# Design review of a nanobody against a TusA family sulfurtransferase

The target is a sulfurtransferase TusA family protein from Nitrososphaerota, possibly a single domain of it.

Target sequence: MSQEDSSIKPDKTIDMKGLLCPEPVFRTKQTIKEMNIDEILEVFADDPVAEEDIKSWINKSENELLSFNKDDKLLKFLIRKVK

Starting nanobody, numbered sequentially along the chain: EVQLVESGGGVVQPGGSLRLSCAASGFTVDKYSMYWYRQAAGIERELIASIIRSGDTDYVDSVKGRFTISRDNSENTMYLQMNSLRAEDTGLYYCARDKYLLTGDTINYSKGYNYWGQGTLVTVSS

Modelled complex:
């Protein structure tokens, strides 16, 4: 079954490569709070701690993780604002 | 021109309190996300607290319950109330503003992410 993320176009992108914990999760939270319901946020990060920080926050906030990719240290999230 | 000027640092005993101020010019404090960071000797600058445009606040675990970030729009100033201070809180404290408005389509924080103040020194010593 084809992955939906190959056709997804984000409404907003934040690139946080080089930023260390807790910057990636803090800035992801504040960005989602400023977006409209159903908009899609693309996030790049490369701090290994950010993977679990951001995934945990998405789950607790009840927003939707549309996709997650990891290539070496590069993390990419697609997040739909639900709440 | 964006400027951030911290004040209120000093020497205090463990368990004591200090209130830091960040006077802003060139923008209004309620239009951007703003932060407090600290830097101990030999350590990278550490984000400790944030306040966003709506007034929502967030803190790192090491300061939750002891520090309170706030702002006064009429004075165009952000504050950090620090209570129950500990030796490990010693450091240079910076206020910062997000370099970007969150209304843009693409933000690249890897190319610079904050405007910074000069810092105010807090020393907690017995």
């Amino acid at each position: 079954m084809s992955q939906e993320d190959s056709s997804i176009k984000p409404d907003k992108t934040i690139d946080m490569k080089g930023l260390l914990c807790p910057e990636p999760v803090f800035r992801t939270k504040q960005t989602i709070k400023e977006m409209n319901i159903d908009e899609i946020l693309e996030v790049f990060a490369d701090d290994p701690v950010a993977e679990e920080d951001i995934k945990s926050w998405i789950n607790k906030s009840e927003n939707e993780l549309l996709s997650f990719n990891k290539d070496d240290k590069l993390l990419k999230f697609l997040i739909r604002k639900v709440k | 021109e964006v400027q951030l000027v911290e004040s209120g640092g000093g020497v205090v005993q463990p368990g004591g309190s200090l209130r830091l101020s960040c006077a802003a010019s060139g923008f209004t404090v309620d239009k951007y996300s703003m932060y407090w960071y600290r830097q101990a000797a030999g350590i990278e600058r550490e984000l400790i607290a944030s306040i966003i445009r709506s007034g929502d606040t967030d803190y790192v675990d090491s300061v939750k319950g002891r520090f309170t970030i706030s702002r006064d729009n009429s004075e165009n100033t952000m504050y950090l109330q620090m209570n129950s201070l500990r030796a490990e809180d010693t450091g240079l404290y910076y206020c910062a503003r997000d370099k970007y408005l969150l209304t843009g389509d693409t933000i690249n924080y890897s190319k610079g992410y904050n405007y910074w103040g000069q810092g105010t020194l807090v020393t907690v010593s017995s």

All structures and binding effects described here are computed, and none has been measured.

1. The D105N variant probably binds the target worse than the starting design, according to the prediction. In the binder's CDR3, both aspartate and asparagine make a main-chain hydrogen bond with target T13, part of a strand. The swap removes a negative charge, and binder L102 loses its contact with target Q30. The unchanged bond at position 105 does not explain the decline.

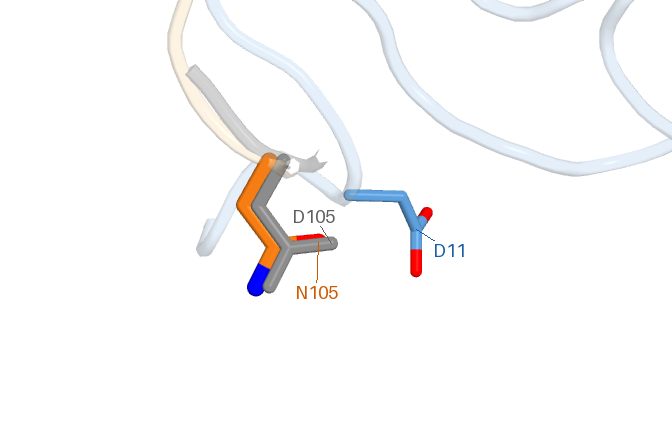
D105N is shown near target D11, with the old side chain in gray, the new one in orange and the target in blue. Here and below, any dashes link polar atoms that lie close in one sampled model; some don't hold up in repeat predictions, and the text doesn't count them.

2. For G104E, the predicted effect on binding is favorable. This CDR3 position keeps its backbone hydrogen bond to target K12, while packing falls away between binder T106 and target T13 and between binder Y109 and target I14. No new salt bridge appears. Glutamate may help by placing negative charge near the lysine, or by restricting a loop that glycine leaves flexible. G104E is carried forward, and this variant becomes the parent sequence.

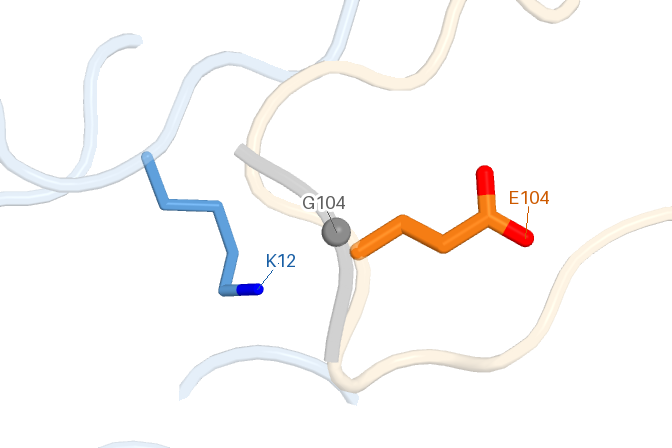
G104E is shown with target K12.

3. Modelling suggests that Y109L severely hinders recognition of the target. The CDR3 tyrosine lies against target M16, L19 and R27 and pairs its backbone with that of target D15. Leucine keeps the M16 and L19 contacts but loses the others, and a new hydrogen bond from binder Y113 to target E23 does not compensate. Hydrophobic character alone seems insufficient here.

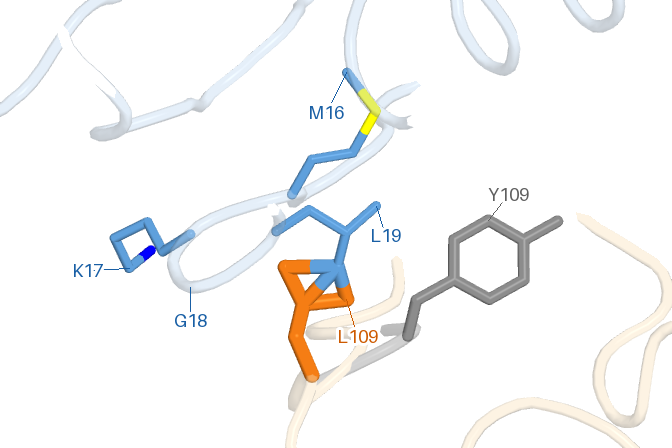
Y109L is shown with target M16, K17, G18 and L19, the old binder overlaid on the new pose.

4. The Y109T form is predicted to perform far worse than the parent sequence. Threonine preserves the main-chain pairing with target D15, adds a hydrogen bond to that backbone and still touches target L19, but it misses target M16 and R27. Binder L47 also leaves target P22. Both replacements at 109 give up R27, which suggests that the long aromatic side chain matters for spanning the target's loop and helix.

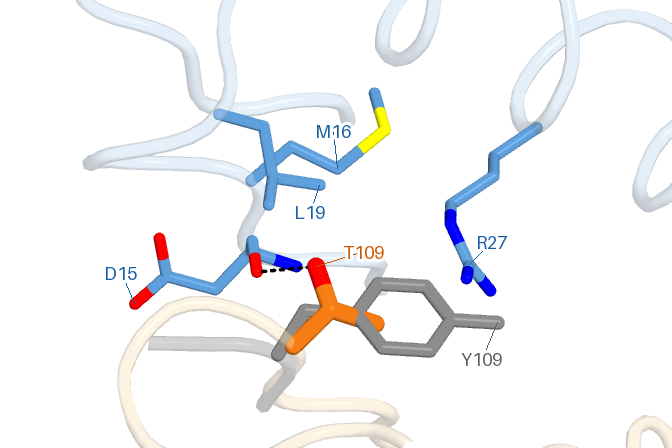
Y109T is shown among target D15, M16, L19 and R27.

5. D58N leaves predicted binding essentially where it is. In CDR2, the aspartate rests against target F26 and forms a salt bridge with target K29, both in the helix. Asparagine has a similar shape but no charge, and it keeps the F26 contact without the bridge. Binder I52 picks up a contact with target E34. The salt bridge appears dispensable, but with no gain the parent sequence keeps D58.

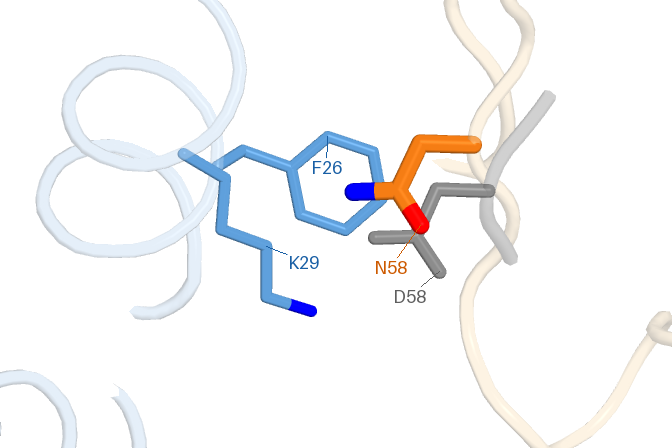
D58N is shown beside target F26 and K29.

6. The T106V variant is expected to bind about as well as the parent sequence. This CDR3 residue only grazes target T13, before and after the swap. Valine replaces threonine's hydroxyl with a methyl group while keeping the branched shape, so the hydroxyl seems to contribute little. The swap is not adopted.

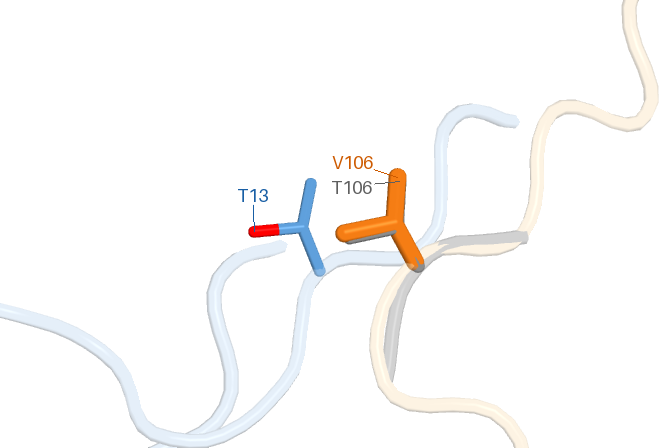
T106V is shown next to target T13.

7. For Y113T, the computed call is neutral. Although much smaller than tyrosine, threonine at this CDR3 position still meets target L19 and R27. Elsewhere, binder I52 gains a contact with target E34 and binder L47 loses its contact with target P22. The ring appears less necessary here than at binder position 109, even though the two positions share target neighbors. Y113 stays.

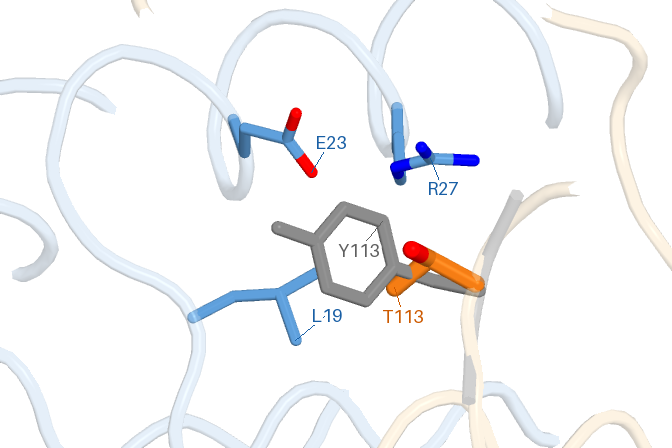
Y113T is shown with target L19, E23 and R27.

8. The model indicates that D98H greatly impairs recognition. The CDR3 aspartate forms a salt bridge with target R27, whereas histidine, bulkier and mostly uncharged, finds no stable partner. The surrounding interface shifts too: binder L47, L102 and Y113 lose target P22, Q30 and L19, respectively. Binder S33 and I52 reach target E34, and binder D58 bridges to target K33, without rescuing the design. A negative charge facing R27 is probably important.

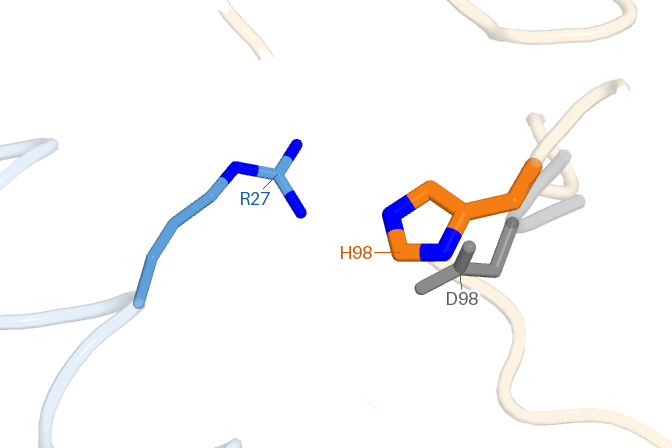
D98H is shown with target R27, the old binder superimposed on the new pose.

9. The T103S form is modelled as on a par with the parent sequence. In CDR3, threonine has a backbone hydrogen bond to target K12, while serine, smaller by a methyl group, only brushes that residue. Losing the bond has no clear cost, perhaps because neighboring binder residues also hold K12. T103 is retained.

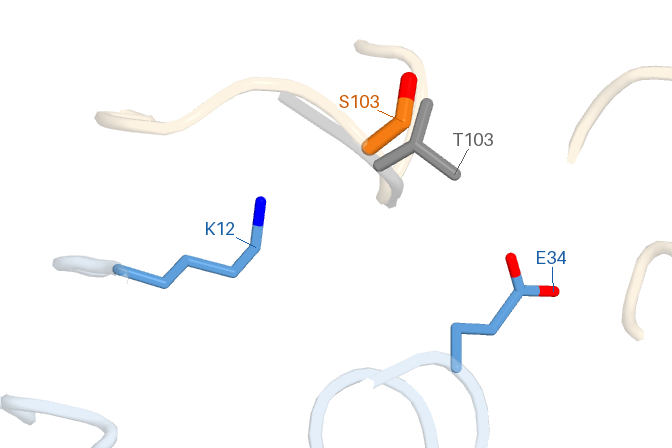
T103S is shown near target K12 and E34.

10. Y113W pushes predicted binding downward. Tryptophan sits against target L19 and R27 as tyrosine does, and binder R53 even gains packing and a backbone hydrogen bond with target E34. These contacts do not explain the loss. Since the smaller threonine is tolerated, one plausible reading is that the position has limited room for a larger ring system.

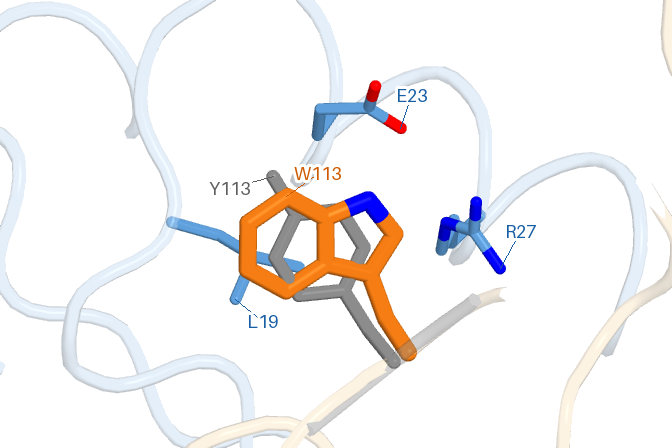
Y113W is shown alongside target L19, E23 and R27.

11. The D105A variant probably binds about as well as the parent sequence, by the model's estimate. Alanine removes the carboxylate, yet the main-chain hydrogen bond with target T13 persists. Such pairing along a strand needs the backbone in the proper place and can be indifferent to the side chain, as it seems to be here. The parent sequence keeps D105.

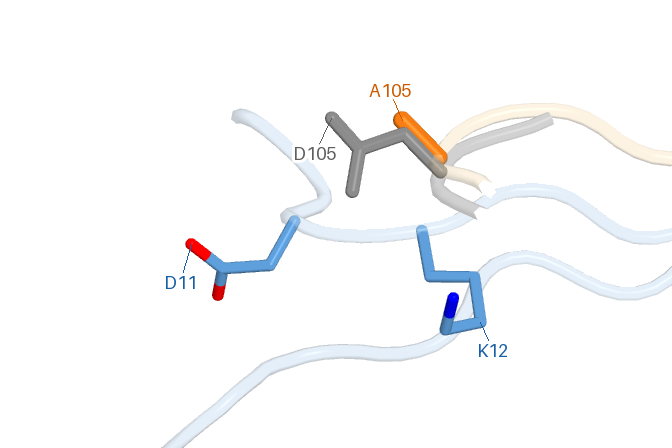
D105A is shown with target D11 and K12.

12. D105N, now evaluated with G104E present, is predicted to be neutral. The main-chain bond to target T13 again survives, and this time no contact is lost elsewhere. The contrast with step 1 suggests that context matters: binder E104 may supply enough local negative charge to make the aspartate expendable. That would also fit the tolerance of alanine, though the contacts do not establish it. The swap is not kept.

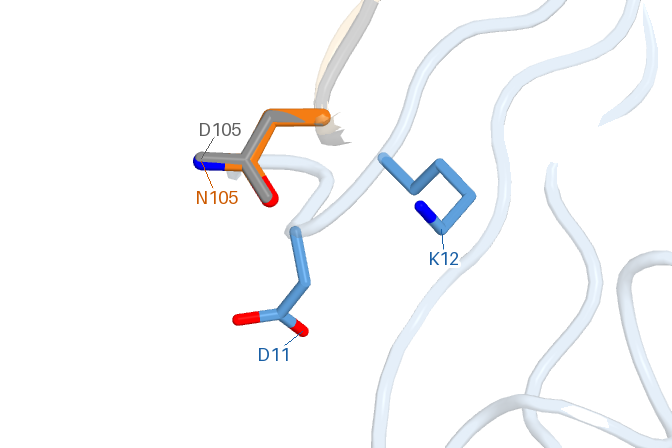
D105N is shown with target D11 and K12.

13. Modelling suggests that Y35N sharply weakens recognition. The CDR1 tyrosine both lies against and hydrogen-bonds to target R27 and Q30, which the shorter asparagine scarcely reaches. Binder N114 also loses its hydrogen bond to R27, and binder L47 leaves target P22. New contacts from binder V60, Y109 and Y113 to target P22, I14 and E23, respectively, do not make up the difference. This stretch of helix appears to suit a ring that carries a polar group at its far end.

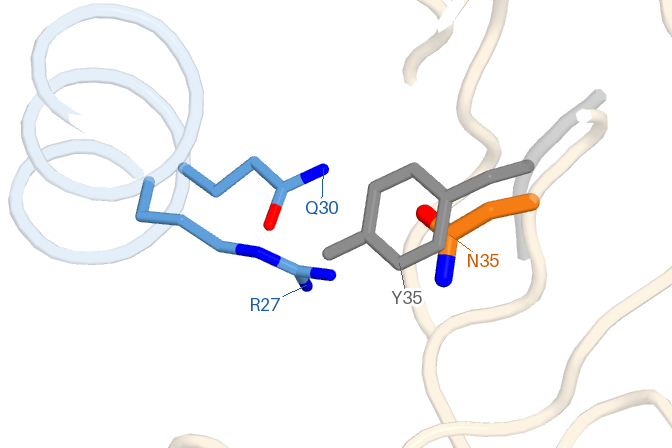
Y35N is shown facing target R27 and Q30.

14. The S110K form is computed to perform far worse than the parent sequence. Both side chains at this CDR3 position touch K17 in the target's loop, so no lost contact accounts for the drop. A likely cause is repulsion between the new lysine and the target's lysine, although the added length could also be hard to accommodate.

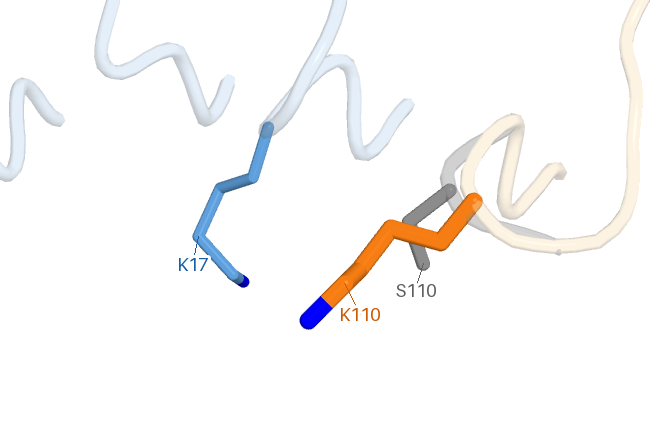
S110K is shown beside target K17.

15. I107L moves predicted binding down. Either CDR3 residue pairs its backbone with target T13 and D15 and rests its side chain on target I14, but binder Y109 loses its contact with target M16 after the swap. Isoleucine branches closer to the backbone and generally favors an extended strand. It may therefore hold this segment, including Y109, in a better position than its isomer does.

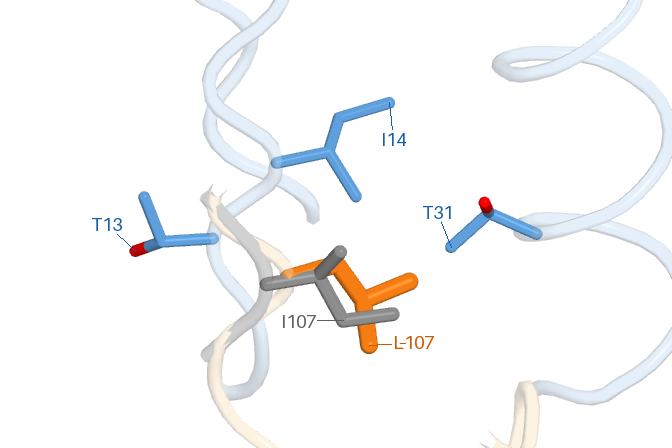
I107L is shown with target T13, I14 and T31.

16. The D58F variant is expected to bind about as well as the parent sequence. Phenylalanine gives up the salt bridge to target K29 and spreads across target F26, K29, Q30 and K33. Binder I52 and D56 gain contacts with target E34 and K33, respectively, while binder L47 loses target P22. The helix surface evidently has room for a ring in the model, but broader contact brings no clear benefit, and D58 stays.

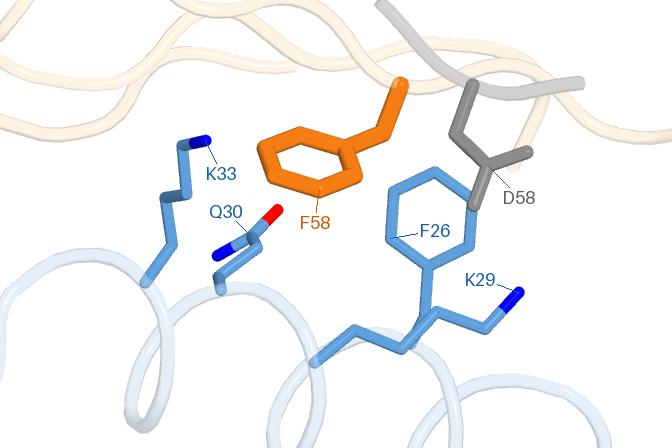
D58F is shown among target F26, K29, Q30 and K33.

17. For D58K, the predicted effect is strongly unfavorable. The variant cannot be placed reliably on the target, so there are no trustworthy contacts to compare with the aspartate's hold on target F26 and K29. Asparagine and phenylalanine both lose the salt bridge without penalty, which points to the added positive charge as the problem. It would plausibly be repelled by target K29 and nearby K33.

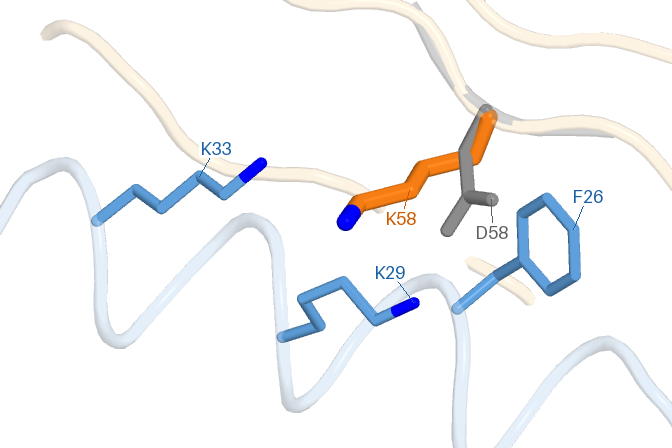
D58K is shown with target F26, K29 and K33, the variant overlaid on the earlier design's pose.

18. The model suggests that L102P enhances recognition of the target. Proline keeps this CDR3 position's backbone hydrogen bond to target K12 and its contact with target E34, while giving up leucine's contact with target Q30. No added contact explains the gain. Because proline's ring restricts the backbone, it may hold the loop closer to its bound shape. L102P joins G104E in the parent sequence.

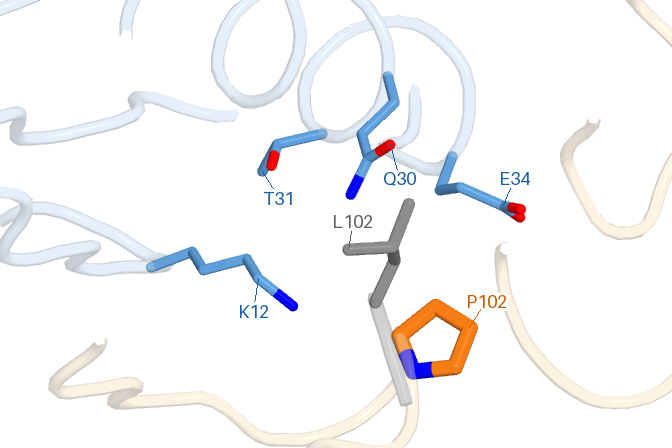
L102P is shown with target K12, Q30, T31 and E34.

19. The T106N form is predicted to perform on a par with the new parent sequence. Asparagine, like threonine, makes only glancing contact with target T13. With both a polar amide and the nonpolar valine of step 6 tolerated, this CDR3 side chain seems to have little role at the interface. T106 is retained.

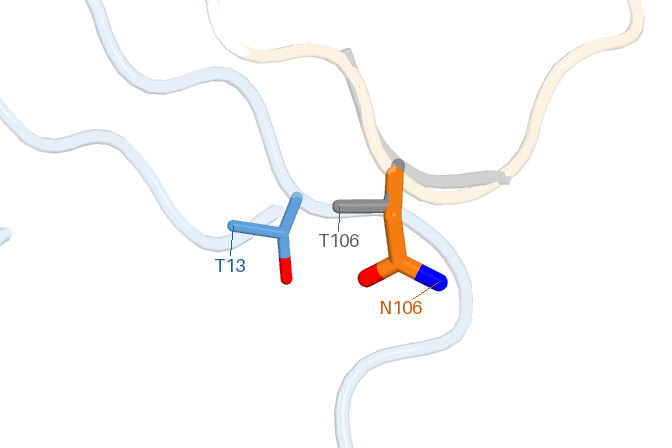
T106N is shown next to target T13.

The best design overall is L102P/G104E, which is predicted to bind far better than the starting nanobody and has a confidently modelled interface.

Final sequence: EVQLVESGGGVVQPGGSLRLSCAASGFTVDKYSMYWYRQAAGIERELIASIIRSGDTDYVDSVKGRFTISRDNSENTMYLQMNSLRAEDTGLYYCARDKYLPTEDTINYSKGYNYWGQGTLVTVSS

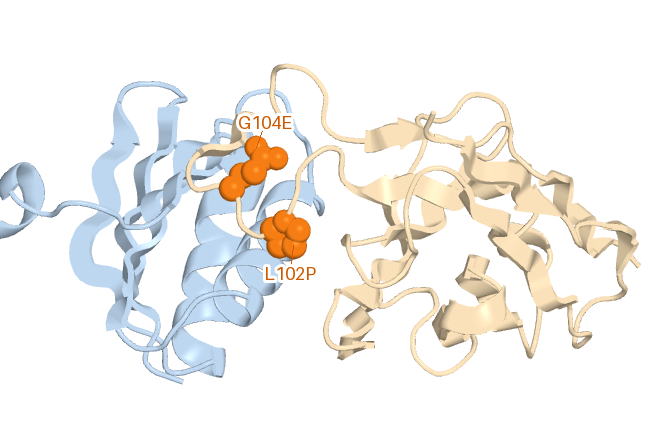
The whole final complex is shown with the target in pale blue, the binder in pale orange and the L102P/G104E side chains as orange spheres.

On the target's helix, the predictions favor a binder that surrounds R27. That calls for an acidic side chain at binder position 98, a tyrosine at 35 that reaches target R27 and Q30, and a tyrosine at 109 that spans from target M16 and L19 to R27. Every swap tried at these positions carries a large predicted cost. Binder Y37, L47, S50, I52, R53, V60 and N114 also contact the helix, but no step tests what they require.

Along the target's strand from K12 to D15, the predictions favor backbone hydrogen bonding from CDR3, with isoleucine at binder position 107 lying against target I14. Proline at 102 and glutamate at 104 each help without adding contacts, possibly by steadying the loop and, for glutamate, by complementing the charge of target K12. Binder positions 103 and 106 tolerate the swaps tried, as does 105 once E104 is present. Position 58 accepts the acidic, amide and aromatic side chains tested, and 113 accepts tyrosine or threonine.

The predictions argue against lysine at binder positions 58 and 110, where it would face the target's own lysines. They also disfavor shortening Y35 or Y109, giving up the salt bridge from D98, enlarging Y113 to tryptophan, and treating leucine as interchangeable with I107.